# Side-chain swaps in an antibody Fv against an Erysipelothrix acetyltransferase

The target is a GNAT family N-acetyltransferase from Erysipelothrix: MKLERVVYPMIRHATLEDLNILLDLDNDIEYSEMENIIKLERVLVYENEDKLIGWLRYNMFWDHIPFLNKLYILKPYRNKGIGLELMNYWETELRAMGHYLAMTSSLAEESAQHFYRKLEYQDAGSFVLPGENLEIIFVKQLGQV

The starting Fv, with heavy (HC) and light (LC) chains each numbered sequentially, is: VH: QVQLVQSGAEVKKPGSSVKVSCKASGYTLRTYRLHWVRQAPGQGLEWIGYILALSDFEEYNQKFKDKATITADESTNTAYMELSSLRSEDTAVYYCARGPPAFGYWGQGTLVTVSS VL: DIQMTQSPSTLSASVGDRVTITCSASSSVFRLHWYQQKPGKAPKLLIYTASKLASGVPARFSGSGSGTEFTLTISSLQPDDFATYYCHQDSEDSDTFGQGTKVEVK

Here is the predicted structure of the unmutated complex.
Amino acid sequence: MKLERVVYPMIRHATLEDLNILLDLDNDIEYSEMENIIKLERVLVYENEDKLIGWLRYNMFWDHIPFLNKLYILKPYRNKGIGLELMNYWETELRAMGHYLAMTSSLAEESAQHFYRKLEYQDAGSFVLPGENLEIIFVKQLGQV
Amino acid sequence: QVQLVQSGAEVKKPGSSVKVSCKASGYTLRTYRLHWVRQAPGQGLEWIGYILALSDFEEYNQKFKDKATITADESTNTAYMELSSLRSEDTAVYYCARGPPAFGYWGQGTLVTVSS
Amino acid sequence: DIQMTQSPSTLSASVGDRVTITCSASSSVFRLHWYQQKPGKAPKLLIYTASKLASGVPARFSGSGSGTEFTLTISSLQPDDFATYYCHQDSEDSDTFGQGTKVEVK
Repeated sequence: MKLERVVYPMIRHATLEDLNILLDLDNDIEYSEMENIIKLERVLVYENEDKLIGWLRYNMFWDHIPFLNKLYILKPYRNKGIGLELMNYWETELRAMGHYLAMTSSLAEESAQHFYRKLEYQDAGSFVLPGENLEIIFVKQLGQV
Repeated sequence: QVQLVQSGAEVKKPGSSVKVSCKASGYTLRTYRLHWVRQAPGQGLEWIGYILALSDFEEYNQKFKDKATITADESTNTAYMELSSLRSEDTAVYYCARGPPAFGYWGQGTLVTVSS
Repeated sequence: DIQMTQSPSTLSASVGDRVTITCSASSSVFRLHWYQQKPGKAPKLLIYTASKLASGVPARFSGSGSGTEFTLTISSLQPDDFATYYCHQDSEDSDTFGQGTKVEVK
């Protein structure tokens, strides 16, 4: 029995049964790496009445700090609080696992930075990869519930 | 075995519409995006859009947003693309396609000819 | 939309030649794919995600590159390889193809 299902009935961990649909939809990850992080339980899916609506995936910065790599909501379901639900679920799980930090990043020209700032993520630096624009690194302290 | 079988060639007059079908077998259409791609005579490939029946969602190339309508009938495991207000420049072979990986599975193509 | 530009548009080659086709993207692309198409046939997937060989594709085909620059290589051209080749990027909002490269008999 999983207590998280009672609190967030539309959010669950992906399983290998989700691999092909997630690889079809998510074009920012290597095929083998998606399989790896599903096995590590680092992929969350949002479903409503068996409709796939969005997903969140993360990995570990410096092998121990959760780093959000993708939060994606299909276009017709955006601006309905679903991204916030996924982030809340994720952060709650991270706290339960004993993590006190969460990280992510966003390109400086993307509107996603405003979403993370509203969720109390704060600037922690930046980098520029060759041929790309400035990437802002965000961090949030996962204290107190 | 995954197969995509499309409806036969169509000859249409300008101003009319056409509906091309793509019947899937070997898998359940609902759980994968089903894409449409066109190729005008002697030209390259153009992506039109897709349907994801699982999420009740369609995405279109902006060029085709007012031209194409993509639907699916889950009971027959068949996707459709309707082209409206046909013009001679809509003459092309229309393919349906599916991944993953990429577009690993293609229909045989449906030639739509628009002429007076 | 991410624009994909292939070079060259047409390439004349002989059996046994090493053939190189390039694809340039207007902005960074992670998943870049290559297809082969023969007249009257649907495209056939050769390479996905820049370098991964699709099932049943001969080992003489290879892909490389990242970011905005990608290459398809045929190490030793065979008679079956005279065809048109397309690169393809996918993204959350759109898919785009290069204009094609026709590989023809010299």

All structures and binding outcomes here are computed predictions, not experimental measurements.

## The heavy-chain loops

The first mutant carries HC L29F, at a CDR-H1 leucine with no persistent target contact. Judged against the starting design, the swap confers diminished predicted binding. HC Phe29 also stays off the target, while HC Pro100 loses its packing against target Leu23, so any effect is presumably indirect.

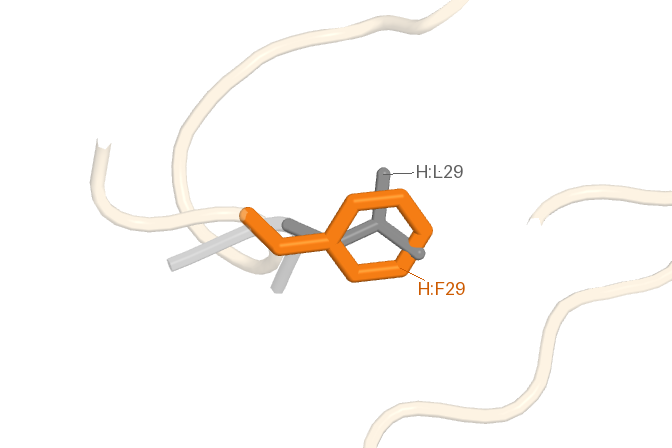
HC L29F, with the old side chain in gray and the new in orange; target residues, blue in other close-ups, are too distant to appear. These views use one predicted model apiece and draw its polar contacts as dashes; the text counts only contacts that most of the models share.

HC R33G replaces an arginine that lies against target Asp24 and Leu25 and holds the aspartate through a salt bridge and hydrogen bonds. The mutant's predicted affinity sinks below the running best, still the starting design. Of these contacts, HC Gly33 retains only a backbone hydrogen bond to target Asp24, which suggests that the arginine's charge and bulk are useful here.

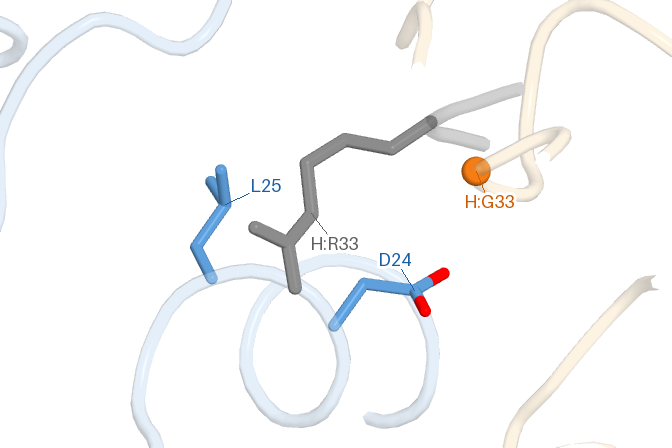
HC R33G beside target Asp24 and Leu25.

HC E59Y + G99A alters a CDR-H2 glutamate salt-bridged to target Lys75 and a CDR-H3 glycine that grazes target Asp24. This mutant is predicted to bind far less strongly than the running best. It cannot be placed reliably on the target, so its contacts are unknown. Loss of the charge pair may contribute, but the swaps cannot be separated.

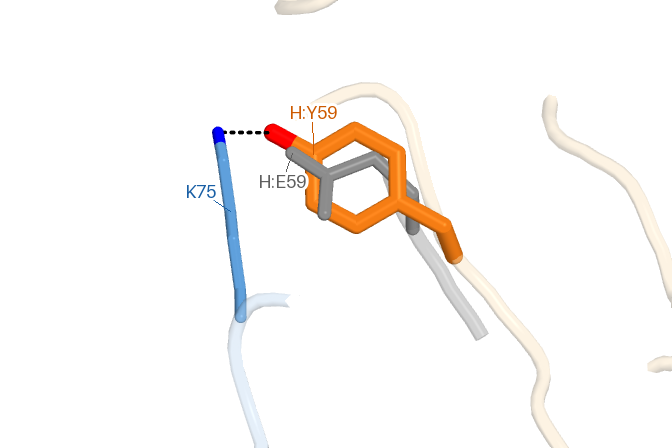
HC E59Y beside target Lys75.

## CDR-L3 at target Asn27

LC D90G replaces an aspartate whose backbone hydrogen-bonds to target Asn27. The swap makes the Fv bind better in the model, and the mutant becomes the running best. LC Gly90 only brushes that asparagine, and LC Arg31 loses a hydrogen bond to the target's Leu23 backbone, so the contacts do not explain the gain. One possibility is that removing a negative charge eases the approach to a target loop bearing Asp26, Asp28 and Glu30.

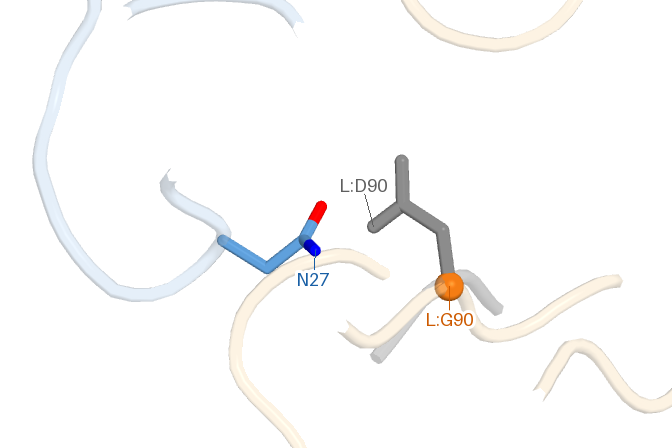
LC D90G beside target Asn27.

## CDR-H2, CDR-H3 and the light-chain loops

In HC L52Y + S55D + G99F + P100L, the outgoing leucine rests on target Leu25, and the serine hydrogen-bonds to target Leu52 and Tyr77. The glycine lies near target Asp24, and the proline meets target Leu23, Asp24 and Tyr31. Together, the swaps would seem to leave predicted affinity lower.

HC Tyr52 keeps the leucine's contact, HC Phe99 reaches target Asp24, and HC Leu100 trades that aspartate for target Asn20. HC Asp55 meets target Lys51 but gives up the bond to target Tyr77, and HC Ala102 loses its bond to target Tyr31. The larger side chains may unseat the loops, though no single swap can be blamed.

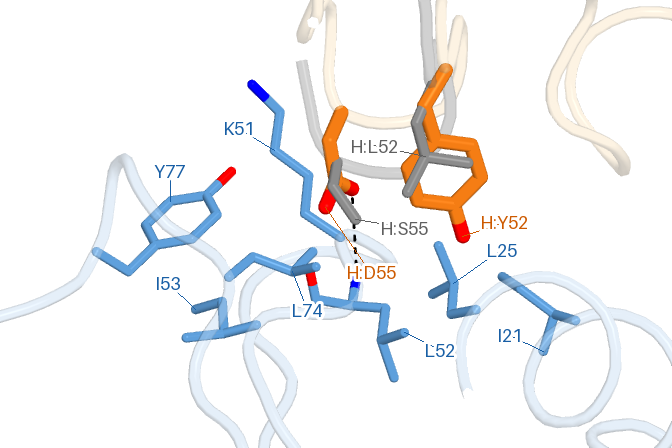
HC L52Y + S55D among target Ile21, Leu25, Lys51, Leu52 and Tyr77.

HC E59Y + LC F30M changes the glutamate paired with target Lys75 and a CDR-L1 phenylalanine spanning target Asp28, Ile29 and Glu30. Examined computationally, the pair looks like a step down in binding. HC Tyr59 touches the lysine without a salt bridge, while LC Met30 meets only target Asn27 and Asp28. Either the missing charge or the loss of the ring's broad face could be responsible.

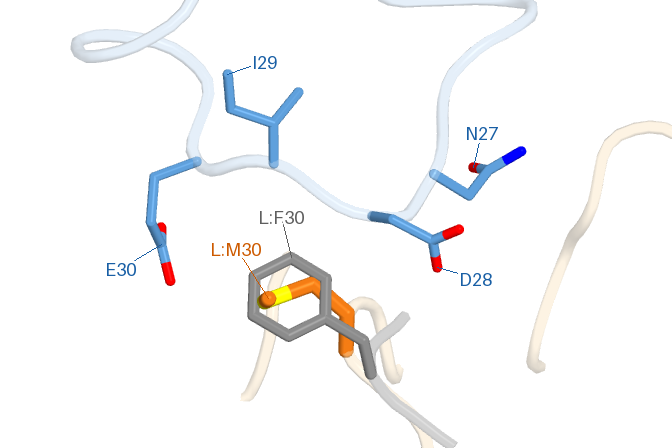
LC F30M beside target Asn27, Asp28, Ile29 and Glu30.

HC P100I + LC F30S replaces the same phenylalanine, along with the proline seated on target Leu23, Asp24 and Tyr31. Relative to the running best, it confers greatly diminished predicted binding. HC Ile100 keeps the proline's partners, but LC Ser30 offers just a hydrogen bond to target Asp28, and target Tyr31 loses its bonds to HC Ala102 and LC Arg31. Lost aromatic packing and a less rigid CDR-H3 are both plausible causes.

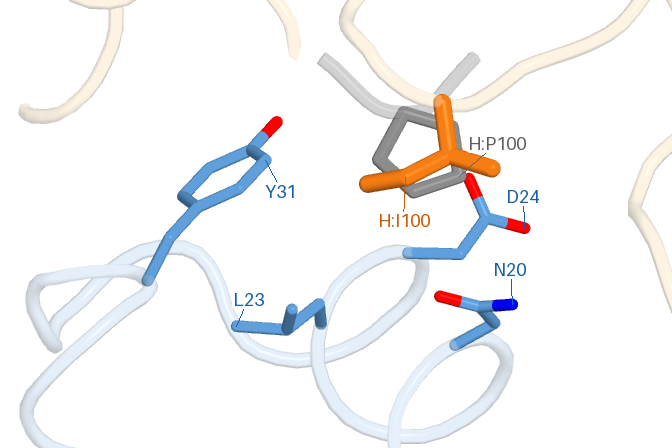
HC P100I among target Asn20, Leu23, Asp24 and Tyr31.

LC S91P acts on a CDR-L3 serine whose backbone hydrogen-bonds to target Asn27. Its computed affinity falls below the running best. LC Pro91 loses that bond and scarcely reaches the asparagine. Proline lacks an amide hydrogen and restricts the backbone, so it may impose a loop shape that fits this site poorly.

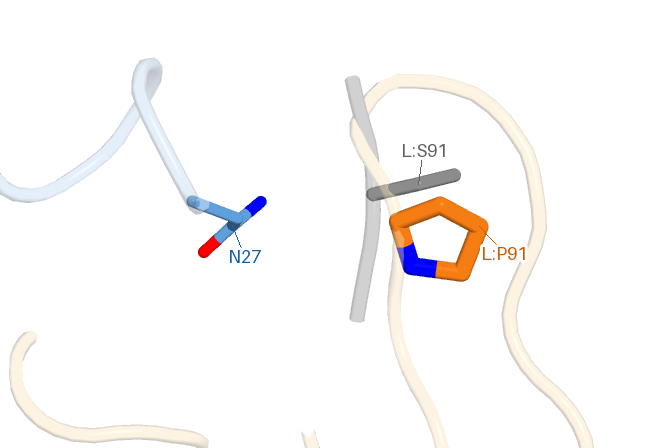
LC S91P beside target Asn27.

HC D56E + LC R31I changes an aspartate salt-bridged to target Lys51 and an arginine that contacts target Asn27 and Tyr31 while bonding to the target backbone at Asp26 and Ile29. The mutant is expected to bind much less strongly than the running best. No dependable arrangement of the complex emerges. Isoleucine cannot donate the arginine's side-chain hydrogen bonds, making it the likelier cause, although the conservative HC swap is not tested alone.

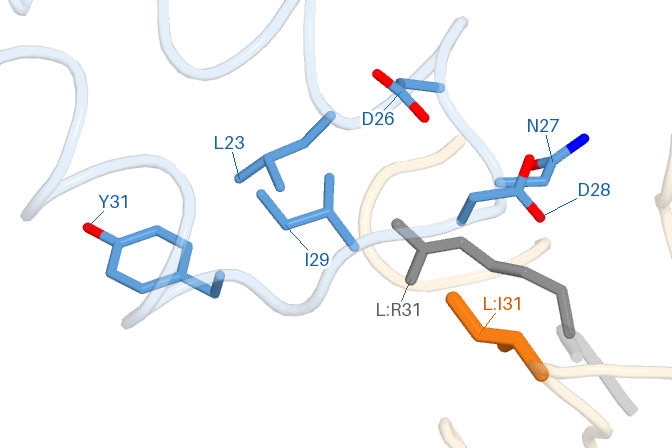
LC R31I among target Leu23, Asp26, Asn27, Ile29 and Tyr31.

## The CDR-H2 and CDR-L3 sides of the site

HC L54K + A102G replaces a leucine resting on target Leu52 and an alanine whose backbone bonds to target Tyr31. These swaps make the Fv a better predicted binder, and both join LC D90G in the running best. HC Lys54 lies along target Ile21 and Leu52, forms salt bridges with target Glu47 and Asp50, and bonds to the latter's backbone. HC Gly102 hardly meets the tyrosine. Lysine's greasy stem and charged tip appear well matched to a hydrophobic patch with an acidic rim, though its contribution is not isolated.

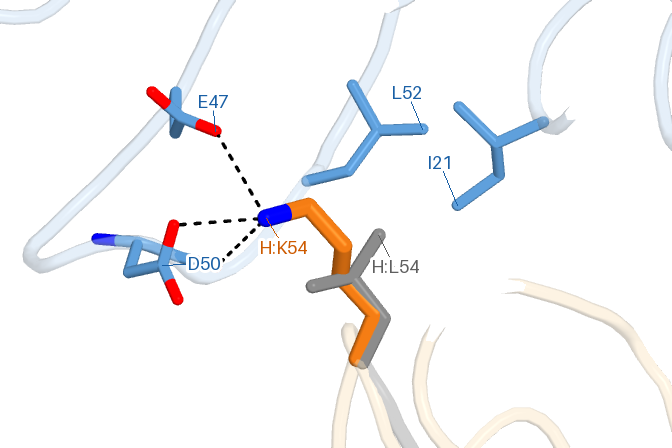
HC L54K among target Ile21, Glu47, Asp50 and Leu52.

LC G90N revisits the glycine that skims target Asn27. It would seem to leave modelled affinity about where it was, and the running best keeps glycine. LC Asn90 is similarly peripheral, while LC Arg31 regains a hydrogen bond to target Tyr31. Because asparagine is about as large as the original aspartate, the earlier gain more likely reflects removal of charge than of bulk.

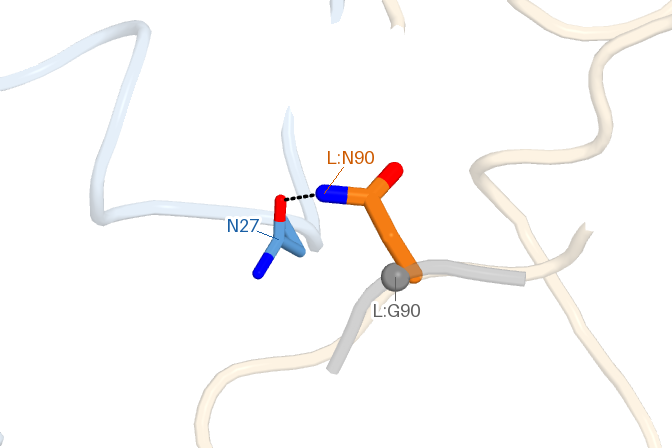
LC G90N beside target Asn27.

HC S55T + LC S91K exchanges two serines, the first hydrogen-bonded to target Leu52 and Tyr77, the second to target Asn27. In silico, the combination looks like a setback for binding. LC Lys91 preserves its backbone bond. HC Thr55 keeps the bond to target Tyr77 and presses against target Leu52 and Leu74, but no longer bonds to the Leu52 backbone. Its extra methyl group may misalign the hydroxyl, although the lysine could also carry a cost.

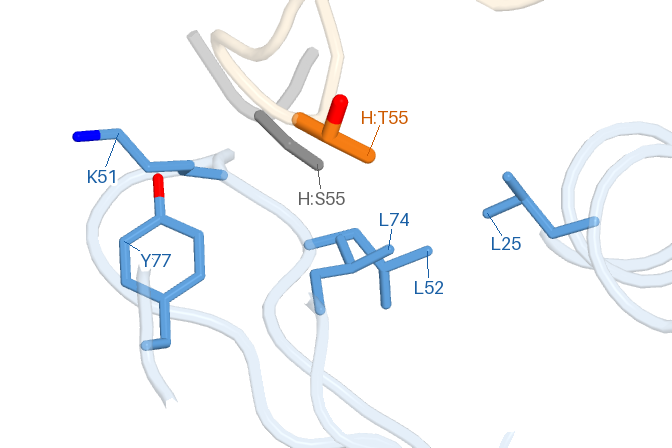
HC S55T among target Leu25, Lys51, Leu52, Leu74 and Tyr77.

HC K54D + LC K52Y replaces two lysines, the first paired with target Glu47 and Asp50, the second, in CDR-L2, with target Glu30. Compared with the running best, it confers weaker predicted binding. HC Asp54 touches only target Ile21, and HC Arg30 loses its own salt bridge to target Asp50. LC Tyr52 meets target Glu30 through packing and a hydrogen bond. The likely cost is poorer charge matching at one or both acidic sites.

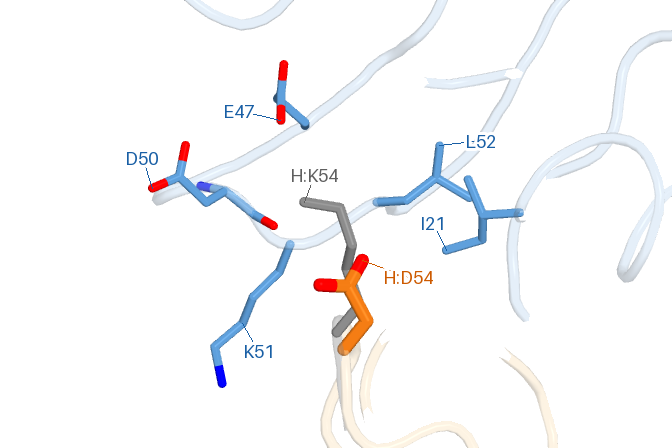
HC K54D among target Ile21, Glu47, Asp50, Lys51 and Leu52.

HC F57V + LC G90N + LC S91G + LC D93E alters a CDR-H2 phenylalanine lying on target Lys75 and Pro76, together with a stretch of CDR-L3. There the glycine grazes target Asn27, the serine bonds to it, and the aspartate sits just at the edge of target Tyr72, Lys75 and Arg78. The mutant is predicted to bind more strongly than the running best, and all four swaps are carried forward.

HC Val57 settles on target Leu74 and Pro76. LC Glu93 hydrogen-bonds to target Tyr72 and forms a salt bridge with target Arg78. LC Asn90 and Gly91 make little contact, but LC Glu92 now packs against target Asn27 and bonds to its backbone. A longer acid on a more flexible loop may improve the fit, although the credit belongs to the set.

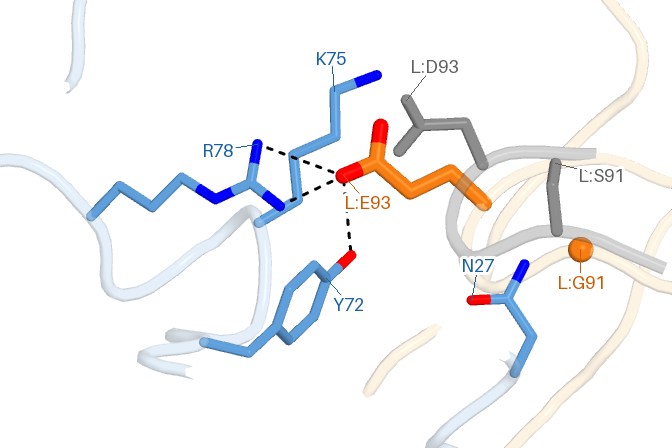
LC S91G + D93E among target Asn27, Tyr72, Lys75 and Arg78.

## CDR-H1 and CDR-H2

HC L29F recurs in this background, where the leucine still has no lasting target contact. By prediction, the swap makes the Fv bind much as before, and it is not kept. HC Phe29 remains off the target, and HC Glu59 loses its salt bridge to target Lys75. The contacts do not explain why the earlier penalty disappears, but they hint that this bridge is dispensable here.

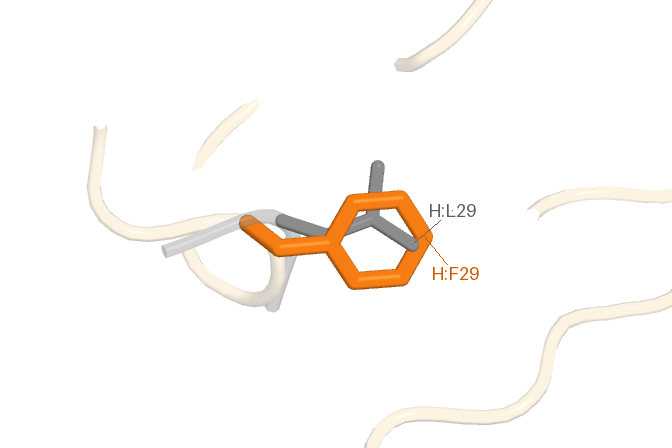
HC L29F, with no target residue near enough to be shown.

HC S55P + E59Q replaces the serine bonded to target Leu52 and Tyr77 and the glutamate paired with target Lys75. The swaps leave computed affinity far lower. HC Pro55 touches target Lys51, Leu74 and Tyr77 but makes neither hydrogen bond, and HC Gln59 has little contact with target Lys75. HC Leu52 and Lys54 also lift off target Ile21. Since the previous mutant loses the same salt bridge without evident cost, distortion of CDR-H2 by proline is the more plausible cause.

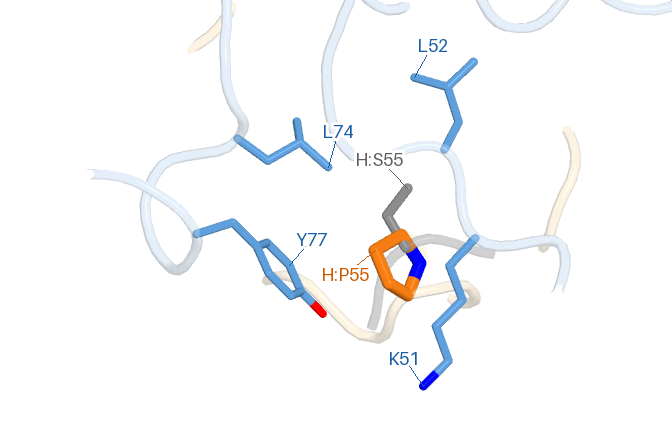
HC S55P among target Lys51, Leu52, Leu74 and Tyr77.

## The interface as a whole

The best design carries HC L54K + F57V + A102G and LC D90N + S91G + D93E. It is predicted to bind far better than the starting Fv, and its interface is modelled with confidence.

Its sequence is: VH: QVQLVQSGAEVKKPGSSVKVSCKASGYTLRTYRLHWVRQAPGQGLEWIGYILAKSDVEEYNQKFKDKATITADESTNTAYMELSSLRSEDTAVYYCARGPPGFGYWGQGTLVTVSS VL: DIQMTQSPSTLSASVGDRVTITCSASSSVFRLHWYQQKPGKAPKLLIYTASKLASGVPARFSGSGSGTEFTLTISSLQPDDFATYYCHQNGEESDTFGQGTKVEVK

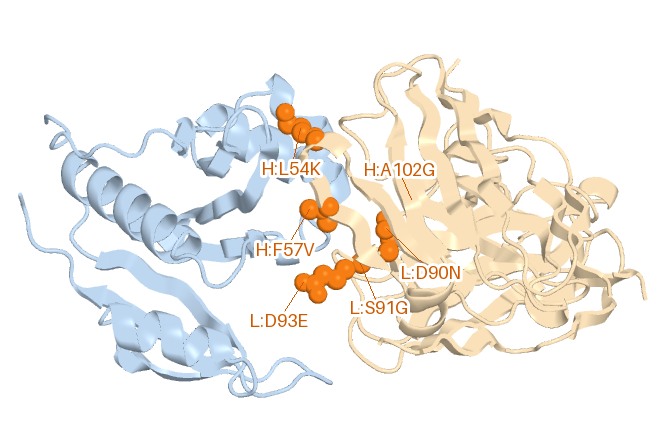
The final complex, with the target in pale blue, the Fv in pale orange and the side chains that differ from the start as orange spheres.

The predictions favor positive side chains opposite the target's acids: HC Arg33 at target Asp24, HC Lys54 at target Glu47 and Asp50, and LC Lys52 at target Glu30. Along the target loop from Asp26 to Glu30, they favor an arginine at LC 31 to bond with the backbone, an aromatic ring at LC 30, and a neutral glycine or asparagine at LC 90. Acids appear to suit the basic side of the site, where LC Glu92, LC Glu93 and HC Glu59 meet target Lys70, Arg78 and Lys75, respectively. Close fit comes from a small hydrogen-bonding serine at HC 55, hydrophobic residues at HC 52 and 57, and HC Pro100 against target Tyr31.

The predictions disfavor stripping away the interface arginines or the LC Phe30 ring, placing an acid at HC 54 or LC 90, and putting proline at HC 55 or LC 91. Of these preferences, those at HC 33, LC 90 and LC 91 rest on single swaps; the others are inferred from combined swaps and modelled contacts.